Nanobody design against succinyl-CoA synthetase subunit alpha

A site that mixes greasy side chains with charges and exposed backbone poses a chemical problem: a binder has to cover the nonpolar parts without stranding polar groups that water would otherwise satisfy. Here the site spanned helices, strands and loops of succinyl-CoA synthetase subunit alpha from the DPANN group, possibly a single domain of it. All structures and outcomes below came from computational prediction, and real binding may differ.

Target sequence: MTINDSFKTYEFYANADLSKYAGQWVAIVDNKVVAHGKNVKKILKEAEKEAPKAIPFIAKVPLRDILLW

Starting nanobody: QVQLVESGGGLVQAGGSLRLSCAASGYTDGIIYRGWYRQAPGKERELVAGIIILIGRTYYADSVKGRFTISRDNAKNTVYLQMNSLKPEDTAVYYCAARTFERPFSYYWGQGTQVTVSS

Modelled complex:
């Protein structure tokens, strides 16, 4: 069983246009947003269902300065 | 900014135990993930164990399941790695890591601590 290393997802997140998720939490696994929403606990549960063995990359997307990601 | 300081490494005989500690300071409120990684000479750095701080969910590499335990002390902003039943193949530099949820997203690393398991 291989645990997905969420630190490798950092480069995806640093370069991605996540403006459609402004003001929301996102969970990213394998360079894909697998859950998003305003409630961090809810998106963590959703990400677990989508990828139960992977460590998700969790971030809150700001409302302002989206282009500064 | 987050600073991470590891301790607890050393030389141990096969079958023995060690407990690593990683204390975090600075902007610790933004940390969402803490982890332990290791790198042996000539090999890539690999995940050993991780924990999502908000909910306490833990993850382990298959090679260490049942032998290693990650835990935390939130009052001290410290995570631990209890390593039991150590094998020579566990010999590596062990790094702790932390990740924040706000921009700038930074992976923060400790300087590493050597664990050497002799036969």
């Amino acid at each position: 069983m291989t645990i997905n290393d969420s630190f490798k997802t950092y480069e995806f997140y640093a370069n991605a246009d996540l403006s459609k998720y402004a003001g929301q939490w996102v969970a990213i696994v394998d360079n894909k947003v697998v859950a998003h929403g305003k409630n961090v606990k809810k998106i963590l549960k959703e990400a677990e269902k989508e990828a139960p063995k992977a460590i998700p990359f969790i971030a809150k997307v700001p409302l302002r300065d989206i282009l500064l990601w | 900014q987050v600073q991470l300081v590891e301790s607890g490494g050393g030389l141990v005989q096969a079958g023995g135990s060690l407990r690593l500690s990683c204390a975090a300071s600075g902007y610790t409120d933004g940390i969402i993930y803490r982890g332990w990684y290791r790198q042996a000479p000539g090999k890539e750095r690999e995940l050993v164990a991780g924990i999502i701080i908000l909910i306490g969910r833990t993850y382990y590499a298959d090679s260490v399941k049942g032998r290693f335990t990650i835990s935390r002390d939130n009052a001290k902003n410290t995570v631990y790695l209890q390593m039991n039943s150590l094998k020579p193949e566990d010999t590596a530099v062990y790094y702790c890591a932390a990740r924040t949820f706000e921009r700038p997203f930074s992976y923060y690393w400790g300087q590493g601590t050597q664990v050497t398991v002799s036969s």

Residues were numbered sequentially along each chain, without an antibody scheme. Each mutant was made from and compared with the parent, the best design up to that point.

Tyr33→Leu ranked worse than the starting nanobody. In CDR1, the tyrosine had rested against target Ile55. The mutant could not be placed confidently on the target, so any need for a ring here remained a guess.

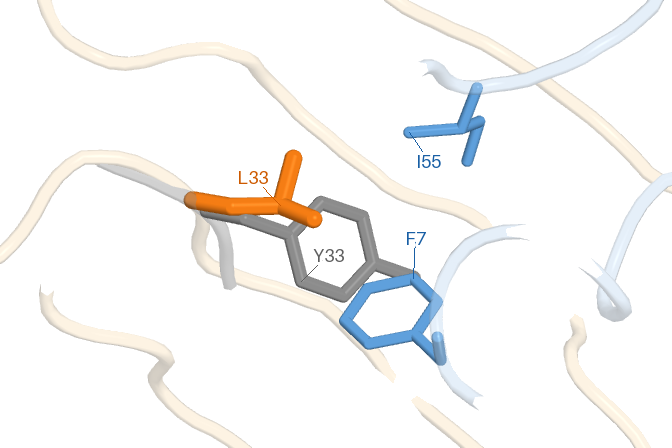
Tyr33→Leu near target Phe7 and Ile55, with the old side chain gray, the new one orange and target residues blue. In every panel, a dashed line is a polar contact in that particular model; the text goes by what most predictions agree on, which may be fewer bonds.

Arg99→Trp, in CDR3, was predicted to be deleterious. The arginine had hydrogen-bonded to target Ser6 and lain against target Phe57. No reliable pose emerged with tryptophan, leaving the cause open.

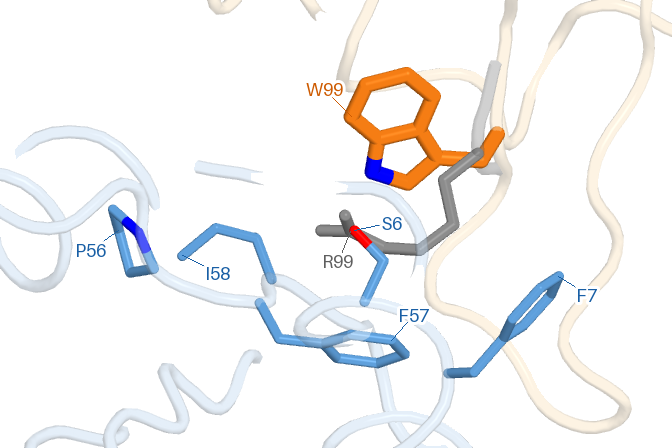
Arg99→Trp with target Ser6, Pro56, Phe57 and Ile58.

Phe101→Leu ranked far better and became the parent. This CDR3 residue kept its contact with target Trp25 but lost a backbone hydrogen bond to target Lys60. The pose shifted: binder Ile55, Tyr59 and Pro104 reached target Lys45, Lys53 and Ala59, respectively, while binder Arg99 lost its bond to target Ser6. The smaller side chain may have let the whole nanobody settle more favorably.

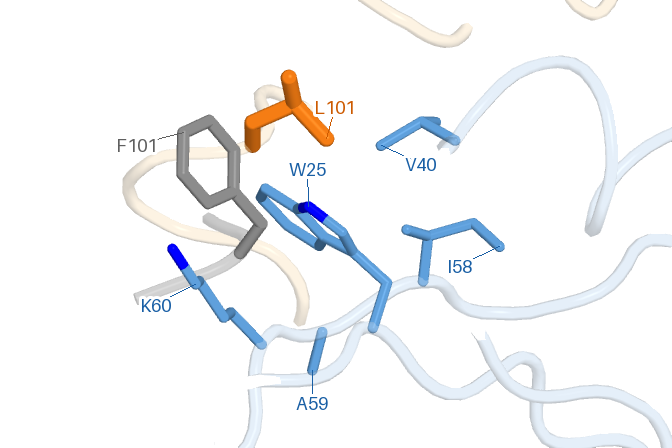
Phe101→Leu with target Trp25, Val40, Ile58 and Lys60.

Arg57→Lys was predicted to be beneficial and was carried forward. Both side chains at this CDR2 position formed a salt bridge with target Glu48 and a hydrogen bond to the backbone of target Pro52, so local contacts did not explain the gain. Elsewhere, binder Tyr37 and Tyr107 picked up target Ile3, while binder Ile52 left target Pro56 and Tyr107 left target Ser6.

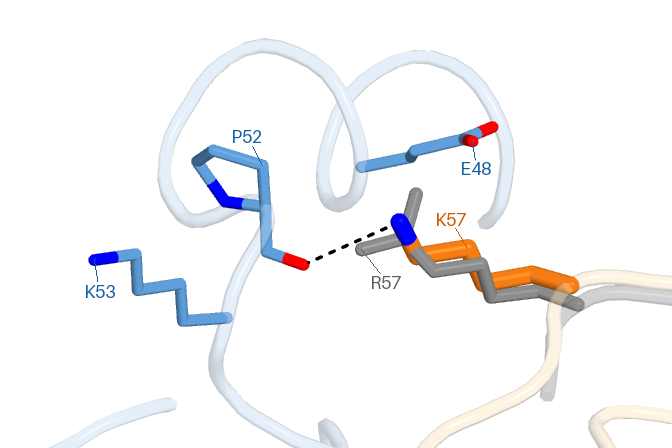
Arg57→Lys with target Glu48, Pro52 and Lys53.

Ile32→Tyr/Arg99→Trp/Ser106→Tyr ranked better, giving a new parent. In CDR1, Tyr32 retained the packing against target Ile58 and added a hydrogen bond to its backbone. Trp99 gave up the bond that arginine had by then made to the target Pro56 backbone, but spread across target Asn4, Ile55 and Phe57. CDR3 position 106 made no lasting contact either way. Binder Phe105 also reached target Ile28, and binder Tyr107 bonded to the target Asn4 backbone. This mutant alone could not apportion the credit.

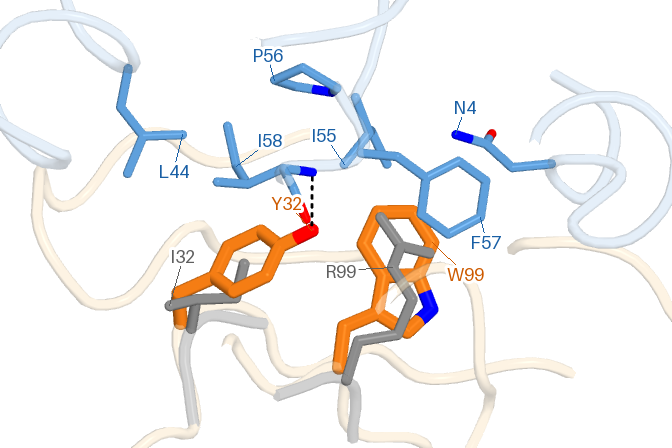
Arg99→Trp and Ile32→Tyr with target Asn4, Ile55, Pro56, Phe57 and Ile58.

Trp99→Arg/Glu102→Asp/Tyr107→Asp, all in CDR3, ranked worse. Arg99 touched only target Phe57. Asp107 hydrogen-bonded to target Ser6 but lost the tyrosine's contacts with target Ile3 and Asn4, and position 102 made no persistent contact. Poorer coverage of the target's N-terminus was a plausible cause, though no single mutation could be blamed.

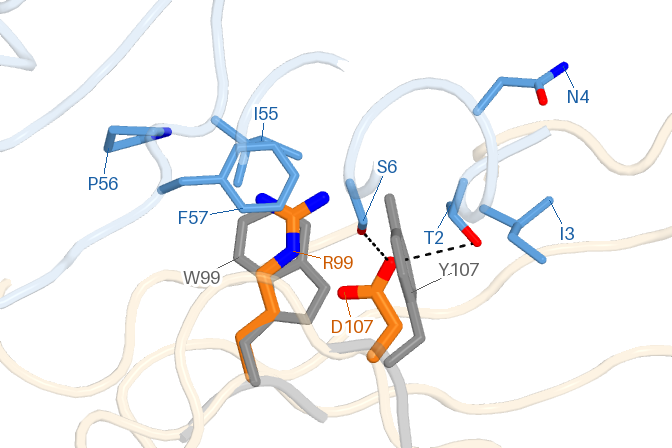
Trp99→Arg and Tyr107→Asp with target Ile3, Asn4, Ser6, Ile55 and Phe57.

For Ile52→Trp/Trp99→Val/Pro104→Leu, the predicted effect was strongly deleterious. In CDR2, Trp52 extended beyond target Leu44 to Glu48, Ile55 and Pro56, but binder Lys57 and Tyr59 lost their hydrogen bonds to the target backbone. Val99 retained only target Phe57, and Leu104 still met target Ala59. The added bulk may have displaced its polar neighbors, although the mutations were not separated.

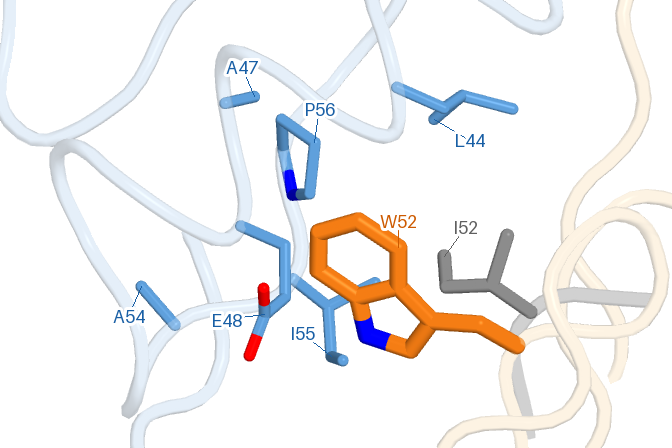
Ile52→Trp with target Leu44, Glu48, Ile55 and Pro56.

Phe105→Asp ranked far worse. This CDR3 ring had nestled among target Thr9, Tyr10, Tyr13, Ile28, Phe57 and Ala59. Aspartate reached only Tyr10, and binder Trp99 lost its hold on target Asn4 and Phe57. A short, charged side chain was presumably a poor match for so nonpolar a patch.

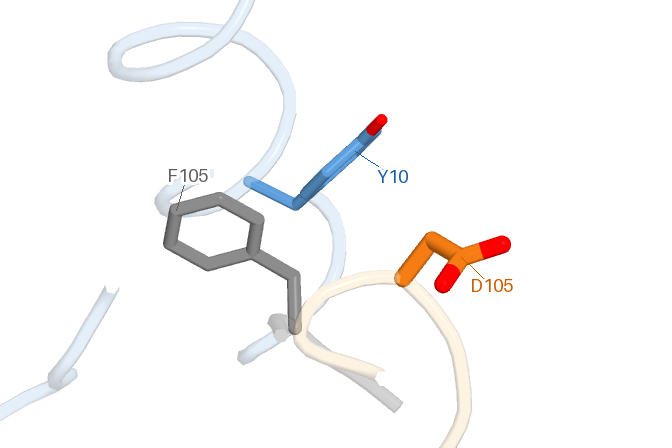
Phe105→Asp beside target Tyr10, with the old binder laid onto the new pose.

Phe105→Gly was predicted to be deleterious. Glycine merely grazed target Tyr10 and Phe57, and binder Trp99 lost the same contacts as with aspartate. The milder penalty suggested that removing the ring was costly and that putting a charge in its place added to the cost.

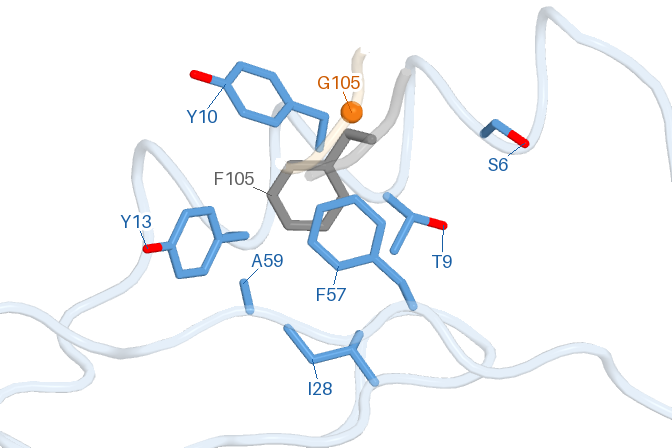
Phe105→Gly with target Thr9, Tyr10, Tyr13, Ile28, Phe57 and Ala59.

Ile55→Thr/Tyr59→Phe/Tyr107→Phe ranked far below the parent. In CDR2, Thr55 kept target Leu44 and Lys45 but lost Glu48, while Phe59 lost target Met1 and the hydrogen bond to the target Ala54 backbone. Phe107 retained only target Ser6, losing Ile3 and the bond to Asn4. The missing hydroxyls may have mattered, but their effect could not be separated from that of threonine.

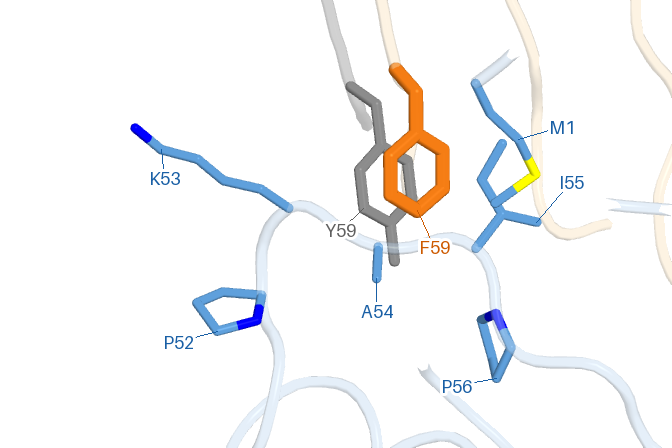
Tyr59→Phe with target Met1, Lys53, Ala54 and Ile55.

Tyr32→Leu was predicted to be strongly deleterious. Leucine still touched target Ile58 but made no hydrogen bond to its backbone, and binder Trp99 slipped off target Asn4 and Ile55. Since the original isoleucine also lacked that bond, tyrosine probably offered something aliphatic side chains could not.

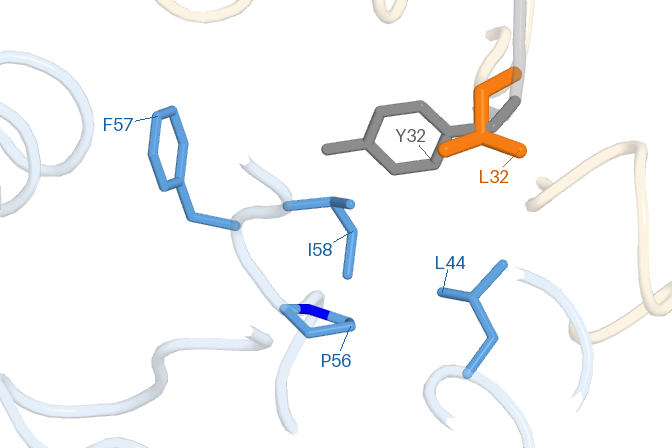
Tyr32→Leu with target Leu44, Pro56, Phe57 and Ile58.

Tyr107→Pro ranked worse. The tyrosine had covered target Ile3, Asn4 and Ser6 and bonded to the Asn4 backbone, whereas proline held no stable contact. Binder Trp99 also lost target Asn4 and Ile55. New contacts from binder Tyr33 and Tyr37 to target Met1 apparently did not compensate.

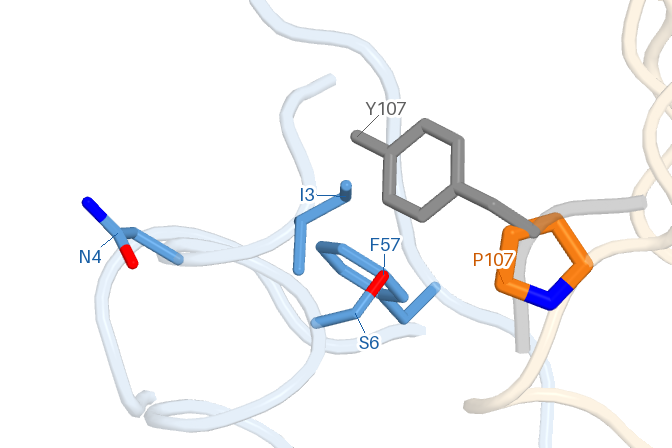
Tyr107→Pro with target Ile3, Asn4, Ser6 and Phe57.

On its own, Trp99→Arg was predicted to be deleterious. Arginine regained the bond to the target Pro56 backbone and kept Phe57 but lost Asn4 and Ile55, while binder Tyr107 lost target Ile3 and its bond to Asn4. Tryptophan was thus preferred in this parent despite ranking worse in the starting nanobody. Its value seemingly depended on the pose and the surrounding mutations.

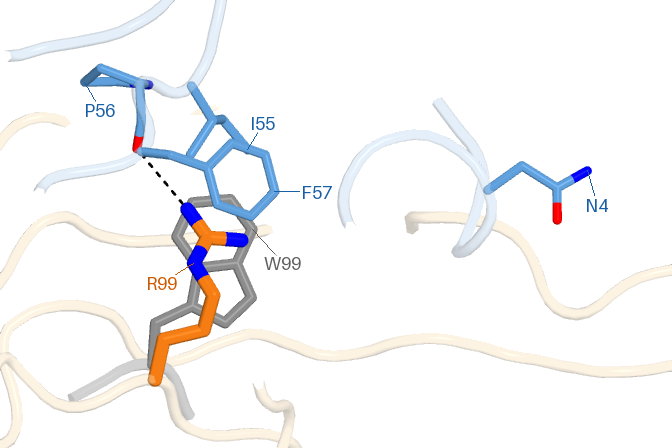
Trp99→Arg with target Asn4, Ile55, Pro56 and Phe57.

Tyr32→Trp/Ile52→Thr/Leu54→Thr ranked far worse. The changes replaced the tyrosine bonded to target Ile58 and put polar side chains at CDR2 positions that had covered target Leu44. Without a trustworthy pose, the penalty could not be traced to particular contacts.

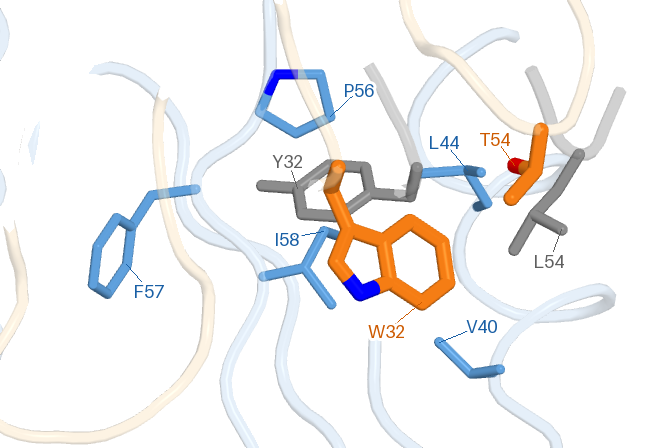
Tyr32→Trp and Leu54→Thr with target Val40, Leu44 and Ile58.

The prediction for Tyr107→Leu was strongly deleterious. Leucine kept none of the contacts with target Ile3, Asn4 and Ser6, and binder Phe105 lost target Ile28. Like aspartate, phenylalanine and proline, it lacked the bond to the Asn4 backbone, suggesting that this spot suited tyrosine's combination of reach and polarity. The contacts did not explain why leucine fared worse than proline.

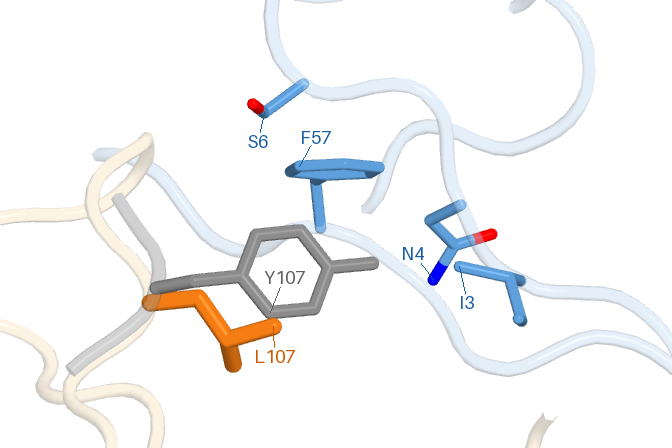
Tyr107→Leu with target Ile3, Asn4, Ser6 and Phe57.

Pro104→Asp ranked far worse. The proline had sat against target Ala59, and the mutant yielded no dependable pose. Loss of CDR3 rigidity and a charge beside a nonpolar strand were both possible reasons.

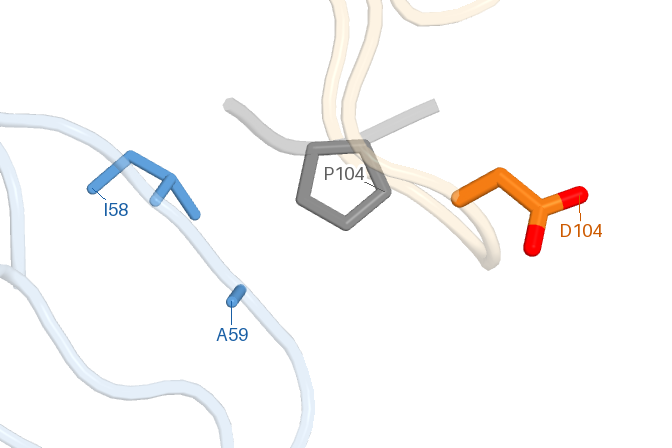
Pro104→Asp near target Ile58 and Ala59, with the mutant laid onto the parent's pose.

The best design overall carried Ile32→Tyr/Arg57→Lys/Arg99→Trp/Phe101→Leu/Ser106→Tyr. It ranked far better than the starting nanobody, and its interface was predicted with confidence.

Final nanobody: QVQLVESGGGLVQAGGSLRLSCAASGYTDGIYYRGWYRQAPGKERELVAGIIILIGKTYYADSVKGRFTISRDNAKNTVYLQMNSLKPEDTAVYYCAAWTLERPFYYYWGQGTQVTVSS

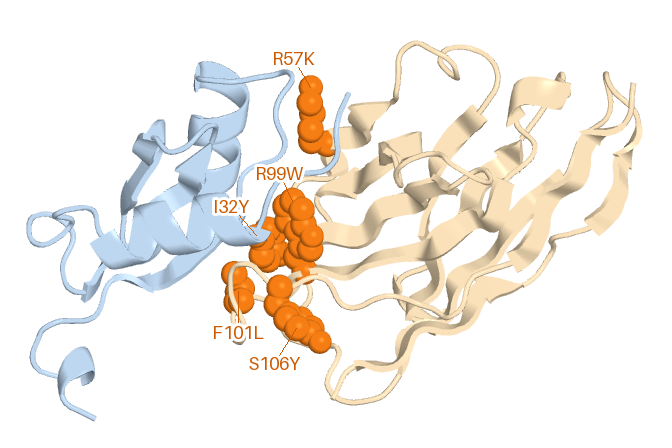
The final complex, with the target pale blue, the binder pale orange and side chains that differ from the start as orange spheres.

Overall, the predictions favored nonpolar coverage of this target, supported by hydrogen bonds to its backbone. In CDR3, that meant Phe105 in the patch around target Tyr10 and Phe57, Leu101 by target Trp25, and Pro104 on target Ala59. Trp99 was favored across target Asn4, Ile55 and Phe57, but only in the later background. Binder Tyr32 and Tyr107 were preferred at the backbones of target Ile58 and Asn4, and binder Tyr33 beside target Ile55.

In CDR2, lysine was favored over arginine at position 57, facing target Glu48. Binder Ile52, Leu54 and Ile55 covered target Leu44, and binder Tyr59 bonded to the target Ala54 backbone, though these were tested only in combinations. The predictions argued against aspartate at binder positions 104 and 105, removing the ring at 105, swapping the interface tyrosines for leucine, and assuming that a mutation would behave alike in every parent.